A nanobody against a Fusarium 3'-5' exonuclease domain-containing protein

Target sequence: MISSLTVLKDFIDSIPADATLYLDLEGKSLGRNGTLTIVTILVHPIKVTRLIDVQTLGSAAFTTPGTNGKTIKAILEDPQISKCL

Starting nanobody (the binder), with both chains numbered sequentially: QVQLVESGGGLVQAGGSLRLSCAASGSTDSIFIMGWYRQAPGKERELVAAIVISGGTAYYADSVKGRFTISRDNAKNTVYLQMNSLKPEDTAVYYCAALDETTGTLYWGQGTQVTVSS

The predicted pose of the binder on its target:
């Protein structure tokens, strides 16, 4: 479980340029205004799975840059990083 | 606040097609991803398609790749799910979702039923 920005930054930096990311999102409260609580990322082929604790980190989970300036938001937006749901 | 309204569900025979629509309204300026979840009875909800608003890049679950296409119109307020070659296992309630980058809020629609008969 990634619950600190330092650990999040290290995870972002660890993702290989040619990885395929398997993504899942979990939220509390299934009403109209659910809160996203966990982003699960499996990094293929190295088989590393990390759970990002969005409940603790809030929007910083998406906006905090790694060493090279990449954020989780930028990774999700980048068409050159292969993703599967 | 963002409101999402799904439409286009219905009953269709296996092999058929449906097109779902999701209209977003309200404070939509910081929505960066929209997508479709589905939930079949007795199963967990799964994210089957997502589209990144800024570039229009789409992602799919393996179970729907090649059969489903997510798209959005130029106004950026409506996304579609074109579902082709439908199978009975696609039977579910389909929910539109939108993720706000500023707040981390995941908004949900009320869902639309899709039933695929064999």

All structures and binding effects here are computed, not measured, and may be mistaken.

The first template is the starting nanobody, whose CDR2 Thr57 rests on target Pro79 and whose CDR3 Leu99 packs against target Leu36 and Phe62. Following Thr57→Ile/Leu99→Met, how does predicted binding compare with the template's?

Result: It is worse, so the template stays. Both new side chains keep the old partners, and binder Leu4 and Gln110 add hydrogen bonds to target Arg32. These contacts do not explain the decline.

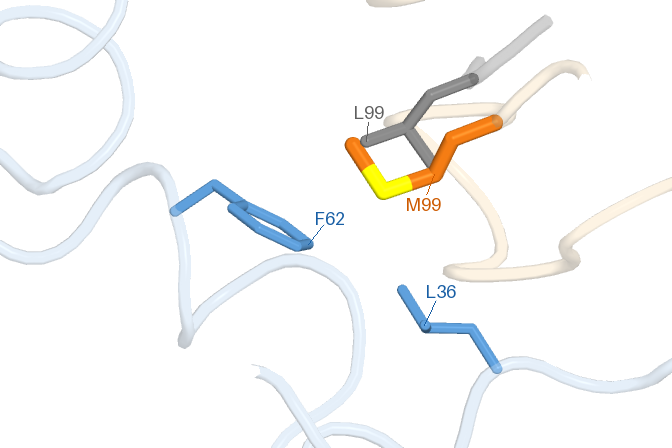
Leu99→Met beside target Leu36 and Phe62, with the old side chain gray, the new one orange and target residues blue. These views use one predicted model apiece and draw its polar contacts as dashes; a bond that most other predictions lack is treated as absent in the text.

In CDR2, Tyr59 packs on target Lys83 and Leu85 and hydrogen-bonds to Lys83 and the Leu76 backbone. In CDR3, Thr102 grazes target Ser59 and Tyr107 lies against target Asn33. Does the Tyr59→His/Thr102→Ala/Tyr107→His candidate lose predicted affinity?

Result: Yes, by a large margin, and no reliable pose emerges. A shorter histidine at 59 may be unable to make tyrosine's contacts, though the other mutations could contribute.

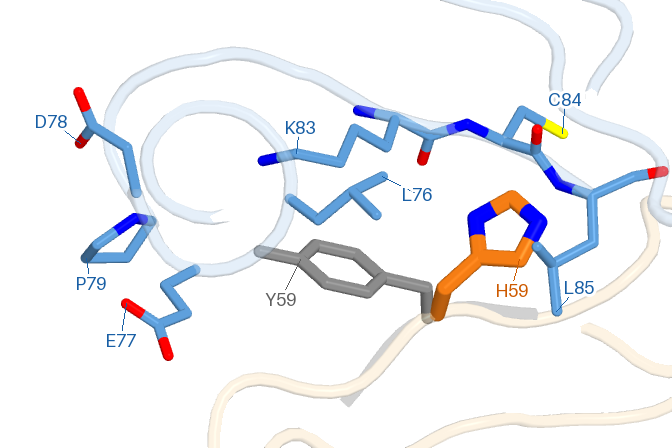
Tyr59→His overlaid on the template's pose, near target Leu76, Lys83 and Leu85.

CDR1 Phe32 sits on the target's helical residues Phe62, Lys73 and Leu76, while CDR2 Gly55 has no lasting contact. True or false: Phe32→Leu/Gly55→Ile would boost predicted affinity.

Result: True, and this becomes the template. Leu32 keeps target Phe62 and Lys73, Ile55 packs on target Glu77, and binder Ser54 now hydrogen-bonds to that glutamate. A smaller residue at 32 may let CDR2 settle against the helix, but the two mutations share the credit.

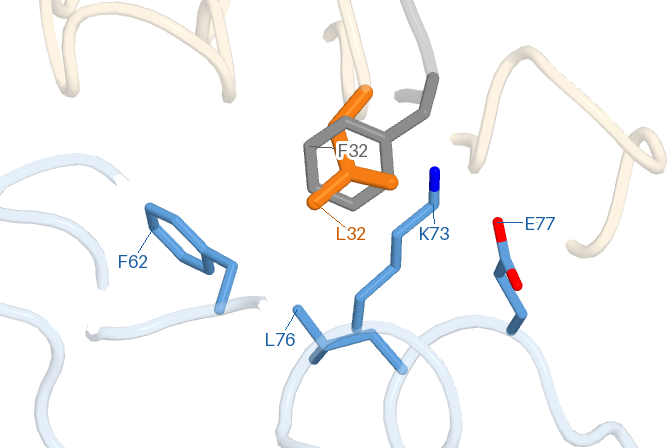
Phe32→Leu among target Phe62, Lys73, Leu76 and Glu77.

Binder Ile55 leans on target Glu77. In CDR3, Asp100 has no stable partner and Thr105 brushes target Gly34 and Leu36. What happens to predicted binding with Ile55→Thr/Asp100→Ser/Thr105→Tyr?

Result: It probably stays level, and the template is kept. Thr55 still packs on target Glu77, Ser100 remains free, and Tyr105 only skims target Asn33, Gly34, Thr35 and Thr37. Threonine, also branched, seems an adequate substitute at 55.

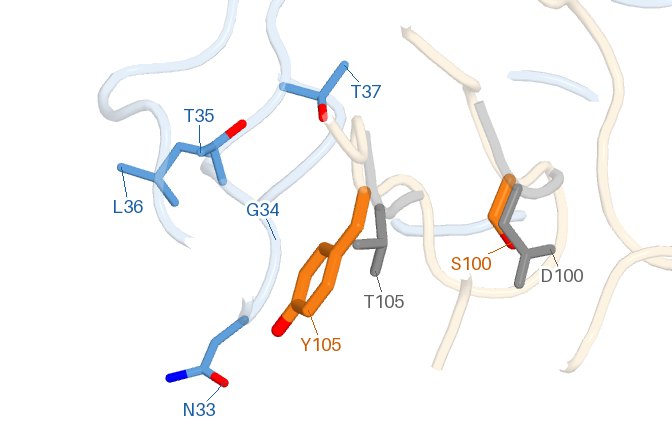
Thr105→Tyr and Asp100→Ser near target Asn33 through Thr37.

Binder Leu32 contacts target Phe62 and Lys73, and Tyr107 now just reaches target Arg32. Following Leu32→Ile/Tyr107→His, how does the candidate compare?

Result: It is predicted to bind comparably and is not adopted. Ile32 keeps only target Phe62, and His107 has no steady partner. Binder Ile33 gains packing on target Leu76, and Tyr37 bonds to target Asp24 and the Glu26 backbone. This may offset the loss of binder Thr57's packing and Tyr59's bond to the target backbone. Tolerance of His107 suggests it was not the main problem earlier.

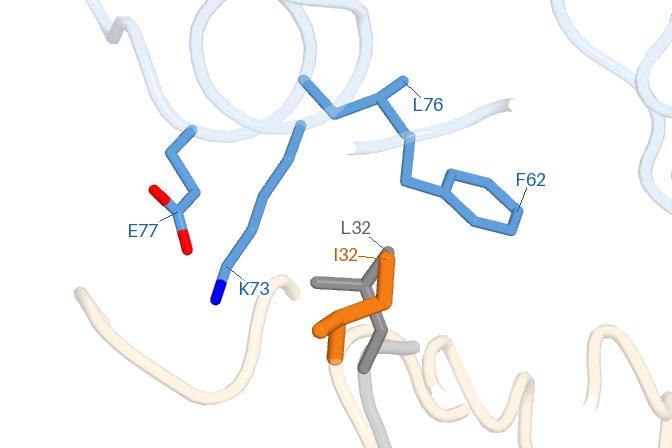
Leu32→Ile beside target Phe62, Lys73, Leu76 and Glu77.

Three CDR2 residues surround target Glu77: Val52 and Ile55 pack on it, and Ser54 hydrogen-bonds to it. Does Val52→Asn/Ser54→Asp/Ile55→Trp cost predicted affinity?

Result: Yes, a great deal, and the model cannot place the binder with confidence. Asp54 would set one negative charge against another, while Asn52 removes nonpolar surface and Trp55 adds bulk. Any of these could be responsible.

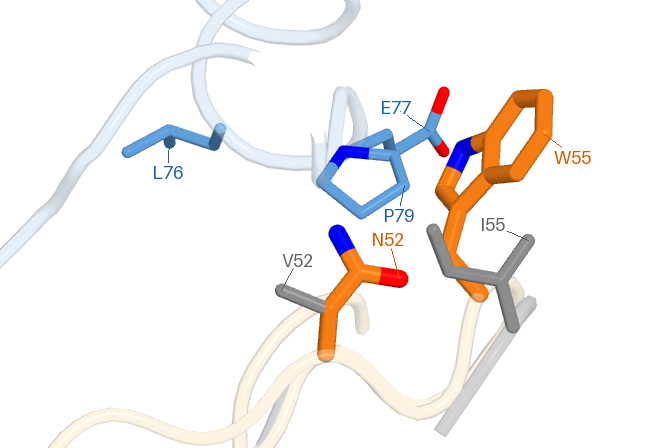
Ile55→Trp and Val52→Asn overlaid on the template's pose, near target Leu76, Glu77 and Pro79.

CDR1 Ile33 lightly touches target Leu76, and CDR2 Val52 meets target Glu77. True or false: Ile33→Tyr/Val52→Thr would raise predicted affinity.

Result: False; it falls sharply, leaving no dependable pose. Tyrosine may be too large at 33, and threonine puts a hydroxyl where valine offered a methyl for packing.

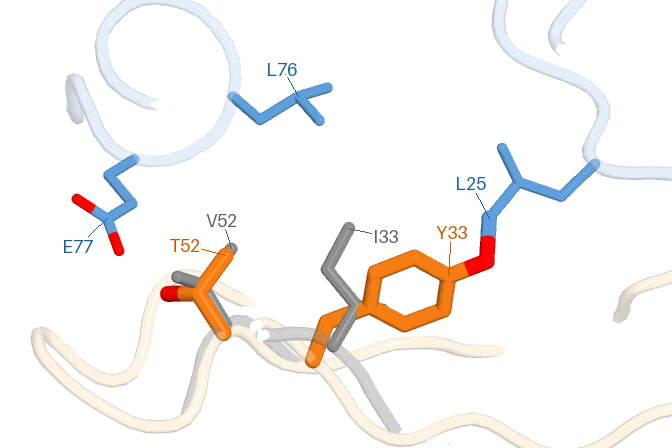
Val52→Thr and Ile33→Tyr near target Leu25, Leu76 and Glu77.

In CDR3, Thr102 grazes target Ser59, and Gly104 grazes target Leu36 and Val54. What happens to predicted binding when the binder carries Thr102→Asn/Gly104→Tyr?

Result: It probably deteriorates. Asn102 stays marginal, Tyr104 packs on target Ser59, and binder Leu32 reaches target Glu77. Since contacts are added, the cost may lie in the loop's shape, as glycine permits backbone angles that other residues resist.

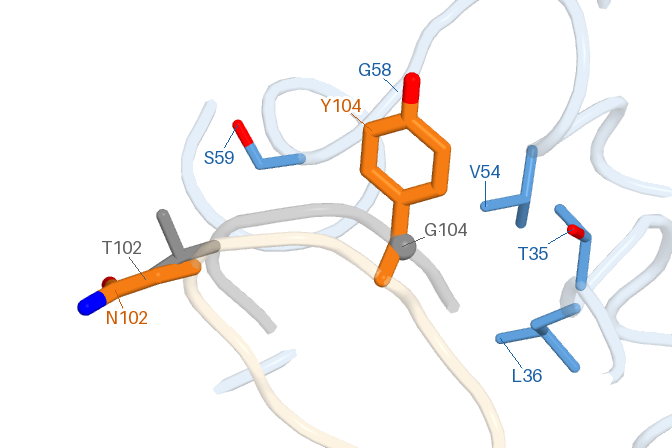
Gly104→Tyr and Thr102→Asn near target Leu36, Val54 and Ser59.

CDR1 Met34 makes no steady contact, while CDR3 Leu99 lies on target Leu36 and Phe62. Following Met34→Ala/Leu99→Gln, how does predicted binding compare with the template's?

Result: It is better, and both mutations are carried forward. Ala34 stays off the target, and Gln99 packs on target Phe62. Binder Ile33 gains target Leu25, and framework Tyr37 hydrogen-bonds to target Asp24 and the Glu26 backbone. The binder may sit better against this loop, although the same Tyr37 bonds appeared earlier without a net gain.

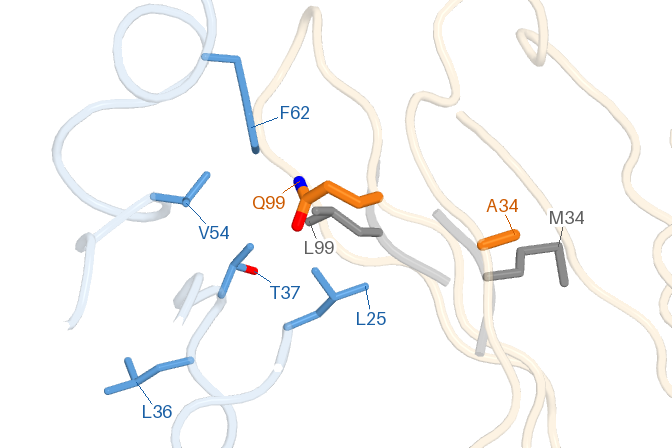
Leu99→Gln and Met34→Ala with target Leu25, Leu36 and Phe62.

CDR1 Thr28 has no regular partner. In CDR2, Ala50 touches target Leu85 and Val52 touches target Glu77. Does the Thr28→Ile/Ala50→Val/Val52→Ile candidate lose predicted affinity?

Result: No, it gains affinity and becomes the template. Ile28 remains out of contact, Val50 packs on target Leu85, and Ile52 spans target Leu76 and Glu77. Binder Leu32 also reaches Leu76. Slightly larger branched side chains plausibly fill space beside the two target leucines.

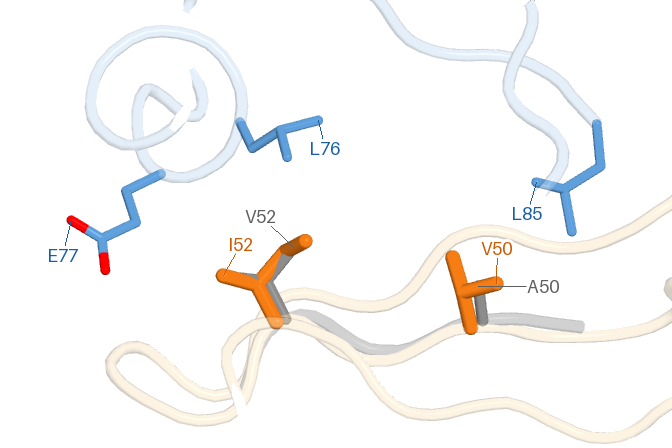
Val52→Ile and Ala50→Val beside target Leu76, Glu77 and Leu85.

Binder Leu32 now covers target Phe62, Lys73, Leu76 and Glu77. Ile52 shares the last two, and Gln99 contacts target Leu36 and Phe62. True or false: Leu32→Phe/Ile52→Val/Gln99→Leu would boost predicted affinity.

Result: False; it drops steeply. Phe32 loses target Glu77, Val52 loses Leu76, and Leu99 loses Leu36. Binder Ile33 shifts from target Leu25 to Leu76, and Tyr37 gives up its bond to target Asp24 and its packing on Glu26. Restoring these three starting residues seems to loosen both helix and loop contacts.

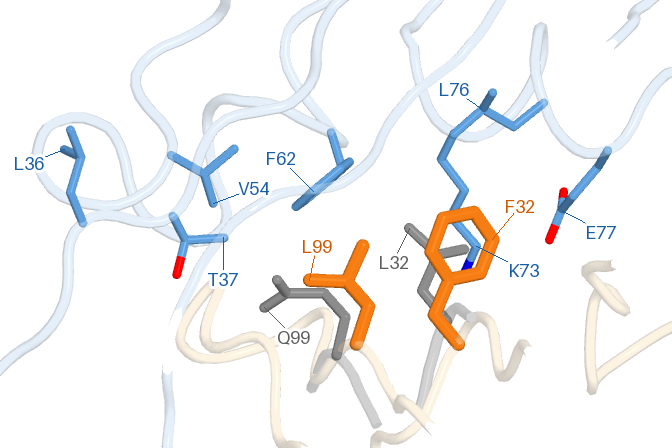
Leu32→Phe and Gln99→Leu near target Leu36, Phe62, Lys73 and Leu76.

Binder Leu32 lies on the same helical patch, where CDR3 Glu101 packs on target Phe62 and Lys73 and forms a salt bridge with the lysine. What happens to predicted binding with Leu32→Tyr/Glu101→Lys?

Result: It probably becomes much worse, and no credible pose is found. Lys101 would turn attraction to target Lys73 into repulsion, and Tyr32 may crowd the patch.

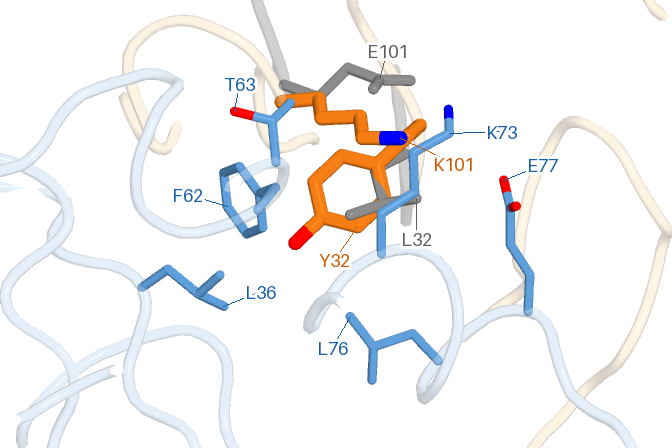
Leu32→Tyr and Glu101→Lys overlaid on the template's pose, near target Phe62, Lys73 and Leu76.

Binder Leu32 and Ile52 both touch target Leu76 and Glu77, and Val50 rests on target Leu85. Following Leu32→Phe/Val50→Ala/Ile52→Leu, how does the candidate compare?

Result: It is predicted to bind far worse. Phe32 keeps only target Phe62 and Leu76, Leu52 only Glu77, and Ala50 still touches Leu85. Binder Tyr59 and Gly104 gain hydrogen bonds, but Ser54 loses its bond to target Glu77 and Gln99 leaves target Phe62. Side-chain shape appears to matter here, beyond hydrophobicity alone.

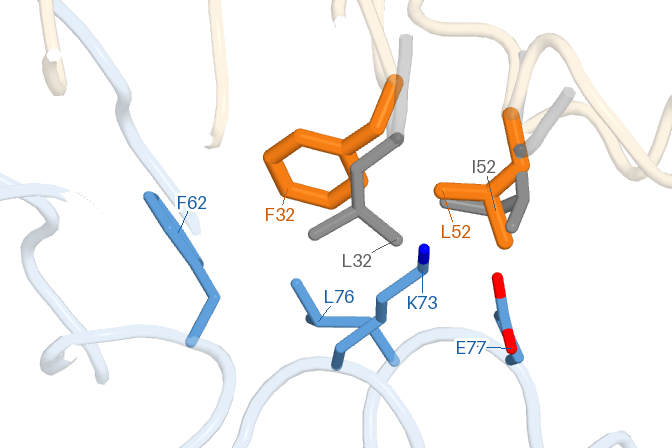
Leu32→Phe and Ile52→Leu beside target Phe62, Lys73, Leu76 and Glu77.

CDR2 Thr57 only brushes target Pro79, and CDR3 Asp100 only brushes target Phe62. Does Thr57→Trp/Asp100→Gly cost predicted affinity?

Result: Yes, heavily, with no trustworthy pose. Such light contacts explain little. Tryptophan may not fit, or glycine may make CDR3 too flexible, given that serine was tolerated at 100.

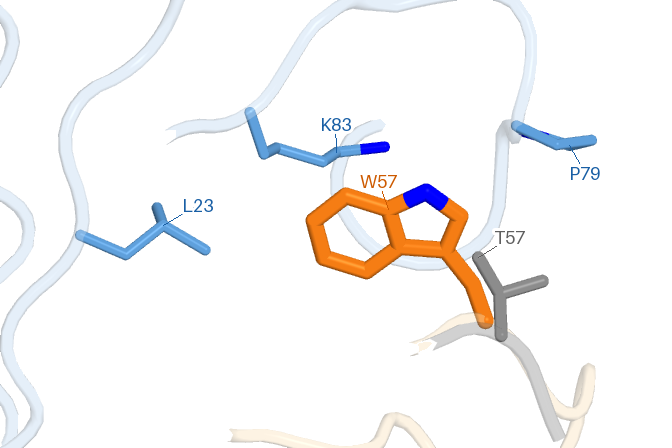
Thr57→Trp overlaid on the template's pose, near target Leu23, Pro79 and Lys83.

In CDR1, Ile33 packs on target Leu25 and Gly35 just reaches it. True or false: Ile33→Val/Gly35→Asn would raise predicted affinity.

Result: False; it goes down. Both new residues and binder Val50 pack on target Leu25, and Thr102 bonds to target Ser59. However, binder Leu106 loses Leu25, and Tyr37 loses its bond to target Asp24. A side chain at 35 may displace these neighbors.

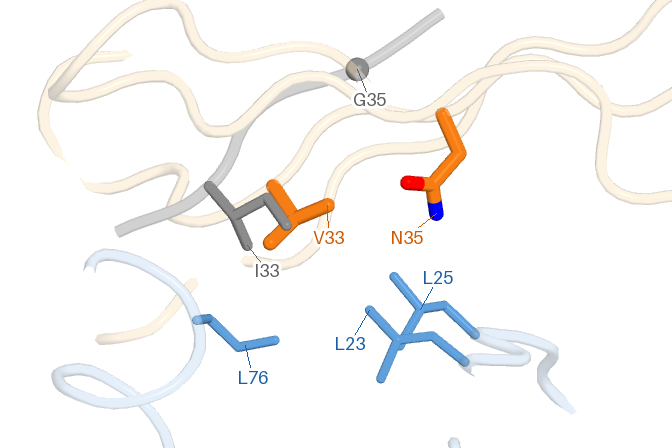
Ile33→Val and Gly35→Asn near target Leu23, Leu25 and Leu76.

Binder Val50 contacts target Leu85, and Gly104 skims target Val54. What happens to predicted binding with Val50→Thr/Gly104→Ser?

Result: It probably weakens greatly. Thr50 keeps target Leu85, while Ser104 packs on target Val54 and Gly58 and hydrogen-bonds to Thr37 and the Ser59 backbone. Binder Leu106 also bonds to Thr37, but Leu32 loses target Leu76 and Glu77. The new bonds may draw the binder off the helix, and a hydroxyl at 50 may suit a leucine neighbor poorly.

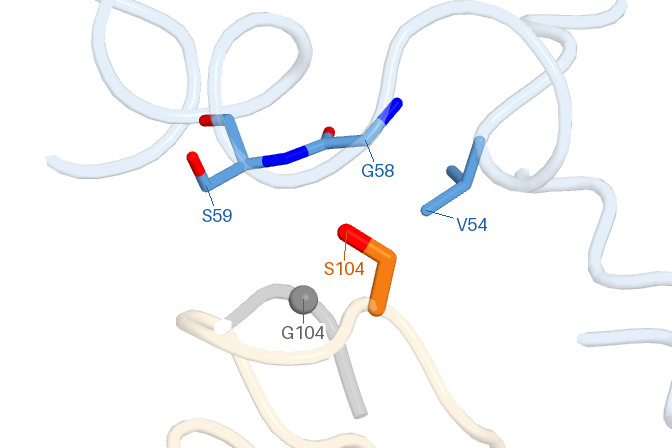
Gly104→Ser beside target Val54, Gly58 and Ser59.

Binder Gly35 lies at the edge of target Leu25, and Val50 sits against target Leu85. Following Gly35→Lys/Val50→Ala, how does predicted binding compare with the template's?

Result: It is far worse, and the pose is uncertain. Earlier designs docked with Ala50, so the long, charged lysine beside a target leucine is the likelier cause.

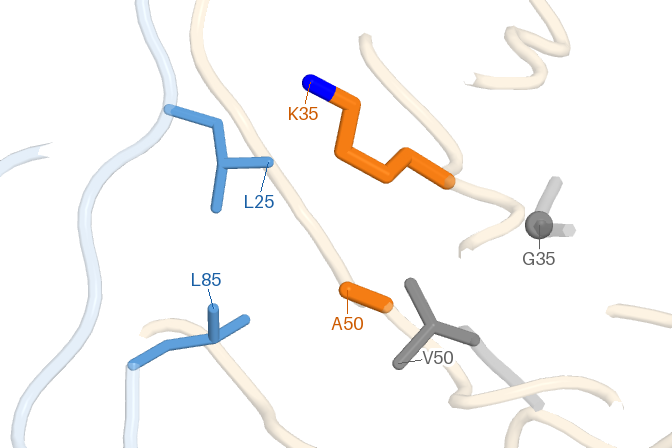
Val50→Ala and Gly35→Lys near target Leu25 and Leu85.

In CDR2, Val50 packs on target Leu85 and Ile55 on target Glu77. Does the Val50→Tyr/Ile55→Thr candidate lose predicted affinity?

Result: Yes, severely, and no convincing pose remains. Thr55 was tolerated before, which points to the tyrosine ring being too bulky at 50.

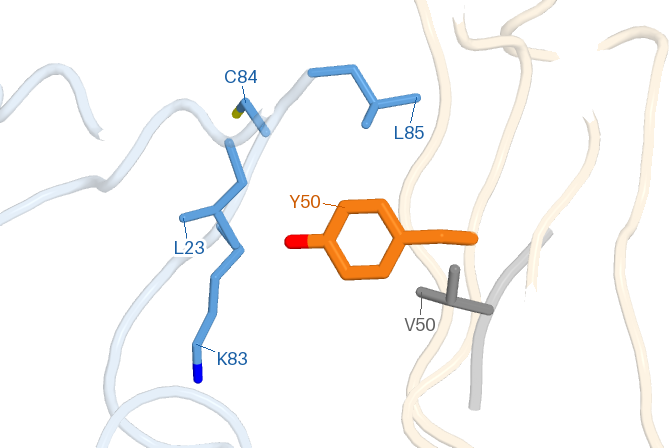
Val50→Tyr near target Leu23, Lys83, Cys84 and Leu85.

The best design carries Thr28→Ile/Phe32→Leu/Met34→Ala/Ala50→Val/Val52→Ile/Gly55→Ile/Leu99→Gln. It has a confidently modelled interface and is predicted to bind far better than the starting nanobody.

Final sequence: QVQLVESGGGLVQAGGSLRLSCAASGSIDSILIAGWYRQAPGKERELVAVIIISIGTAYYADSVKGRFTISRDNAKNTVYLQMNSLKPEDTAVYYCAAQDETTGTLYWGQGTQVTVSS

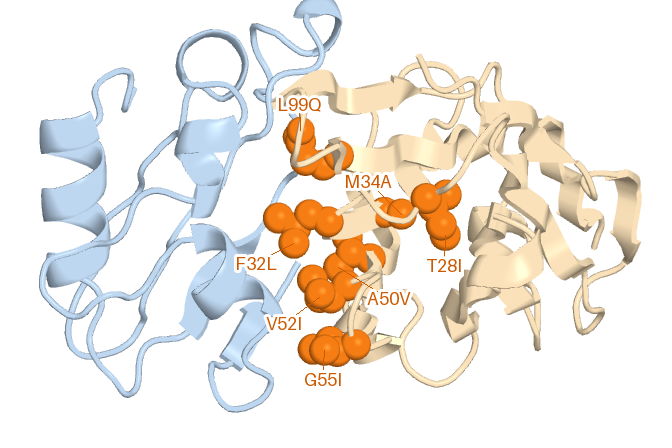
The final complex, with the target pale blue, the binder pale orange and side chains that differ from the start as orange spheres.

Since mutations always came in groups, preferences at single positions are inferred. Against the target's helical Phe62, Lys73, Leu76 and Glu77, the predictions favor medium aliphatic side chains: binder Leu32, Ile52 and a branched residue at 55. They also favor Gln99 on target Leu36 and Phe62, an acidic Glu101 facing target Lys73, and Ser54 donating a hydrogen bond to target Glu77. Binder Leu47, Val50 and Tyr59 supply nonpolar cover for target Leu85. Binder Ile33, Tyr37, Leu106 and Trp108 hold the target's Asp24 to Glu26 loop, with Arg45 forming a salt bridge to Glu26.

The predictions favor keeping glycine at binder positions 35 and 104. They disfavor aromatic rings at 32, 33, 50, 55 and 57, polar residues at 50 and 52, and like charges opposite target Lys73 or Glu77. Extra contacts are best avoided when they come at the expense of the fit on the helices or that loop.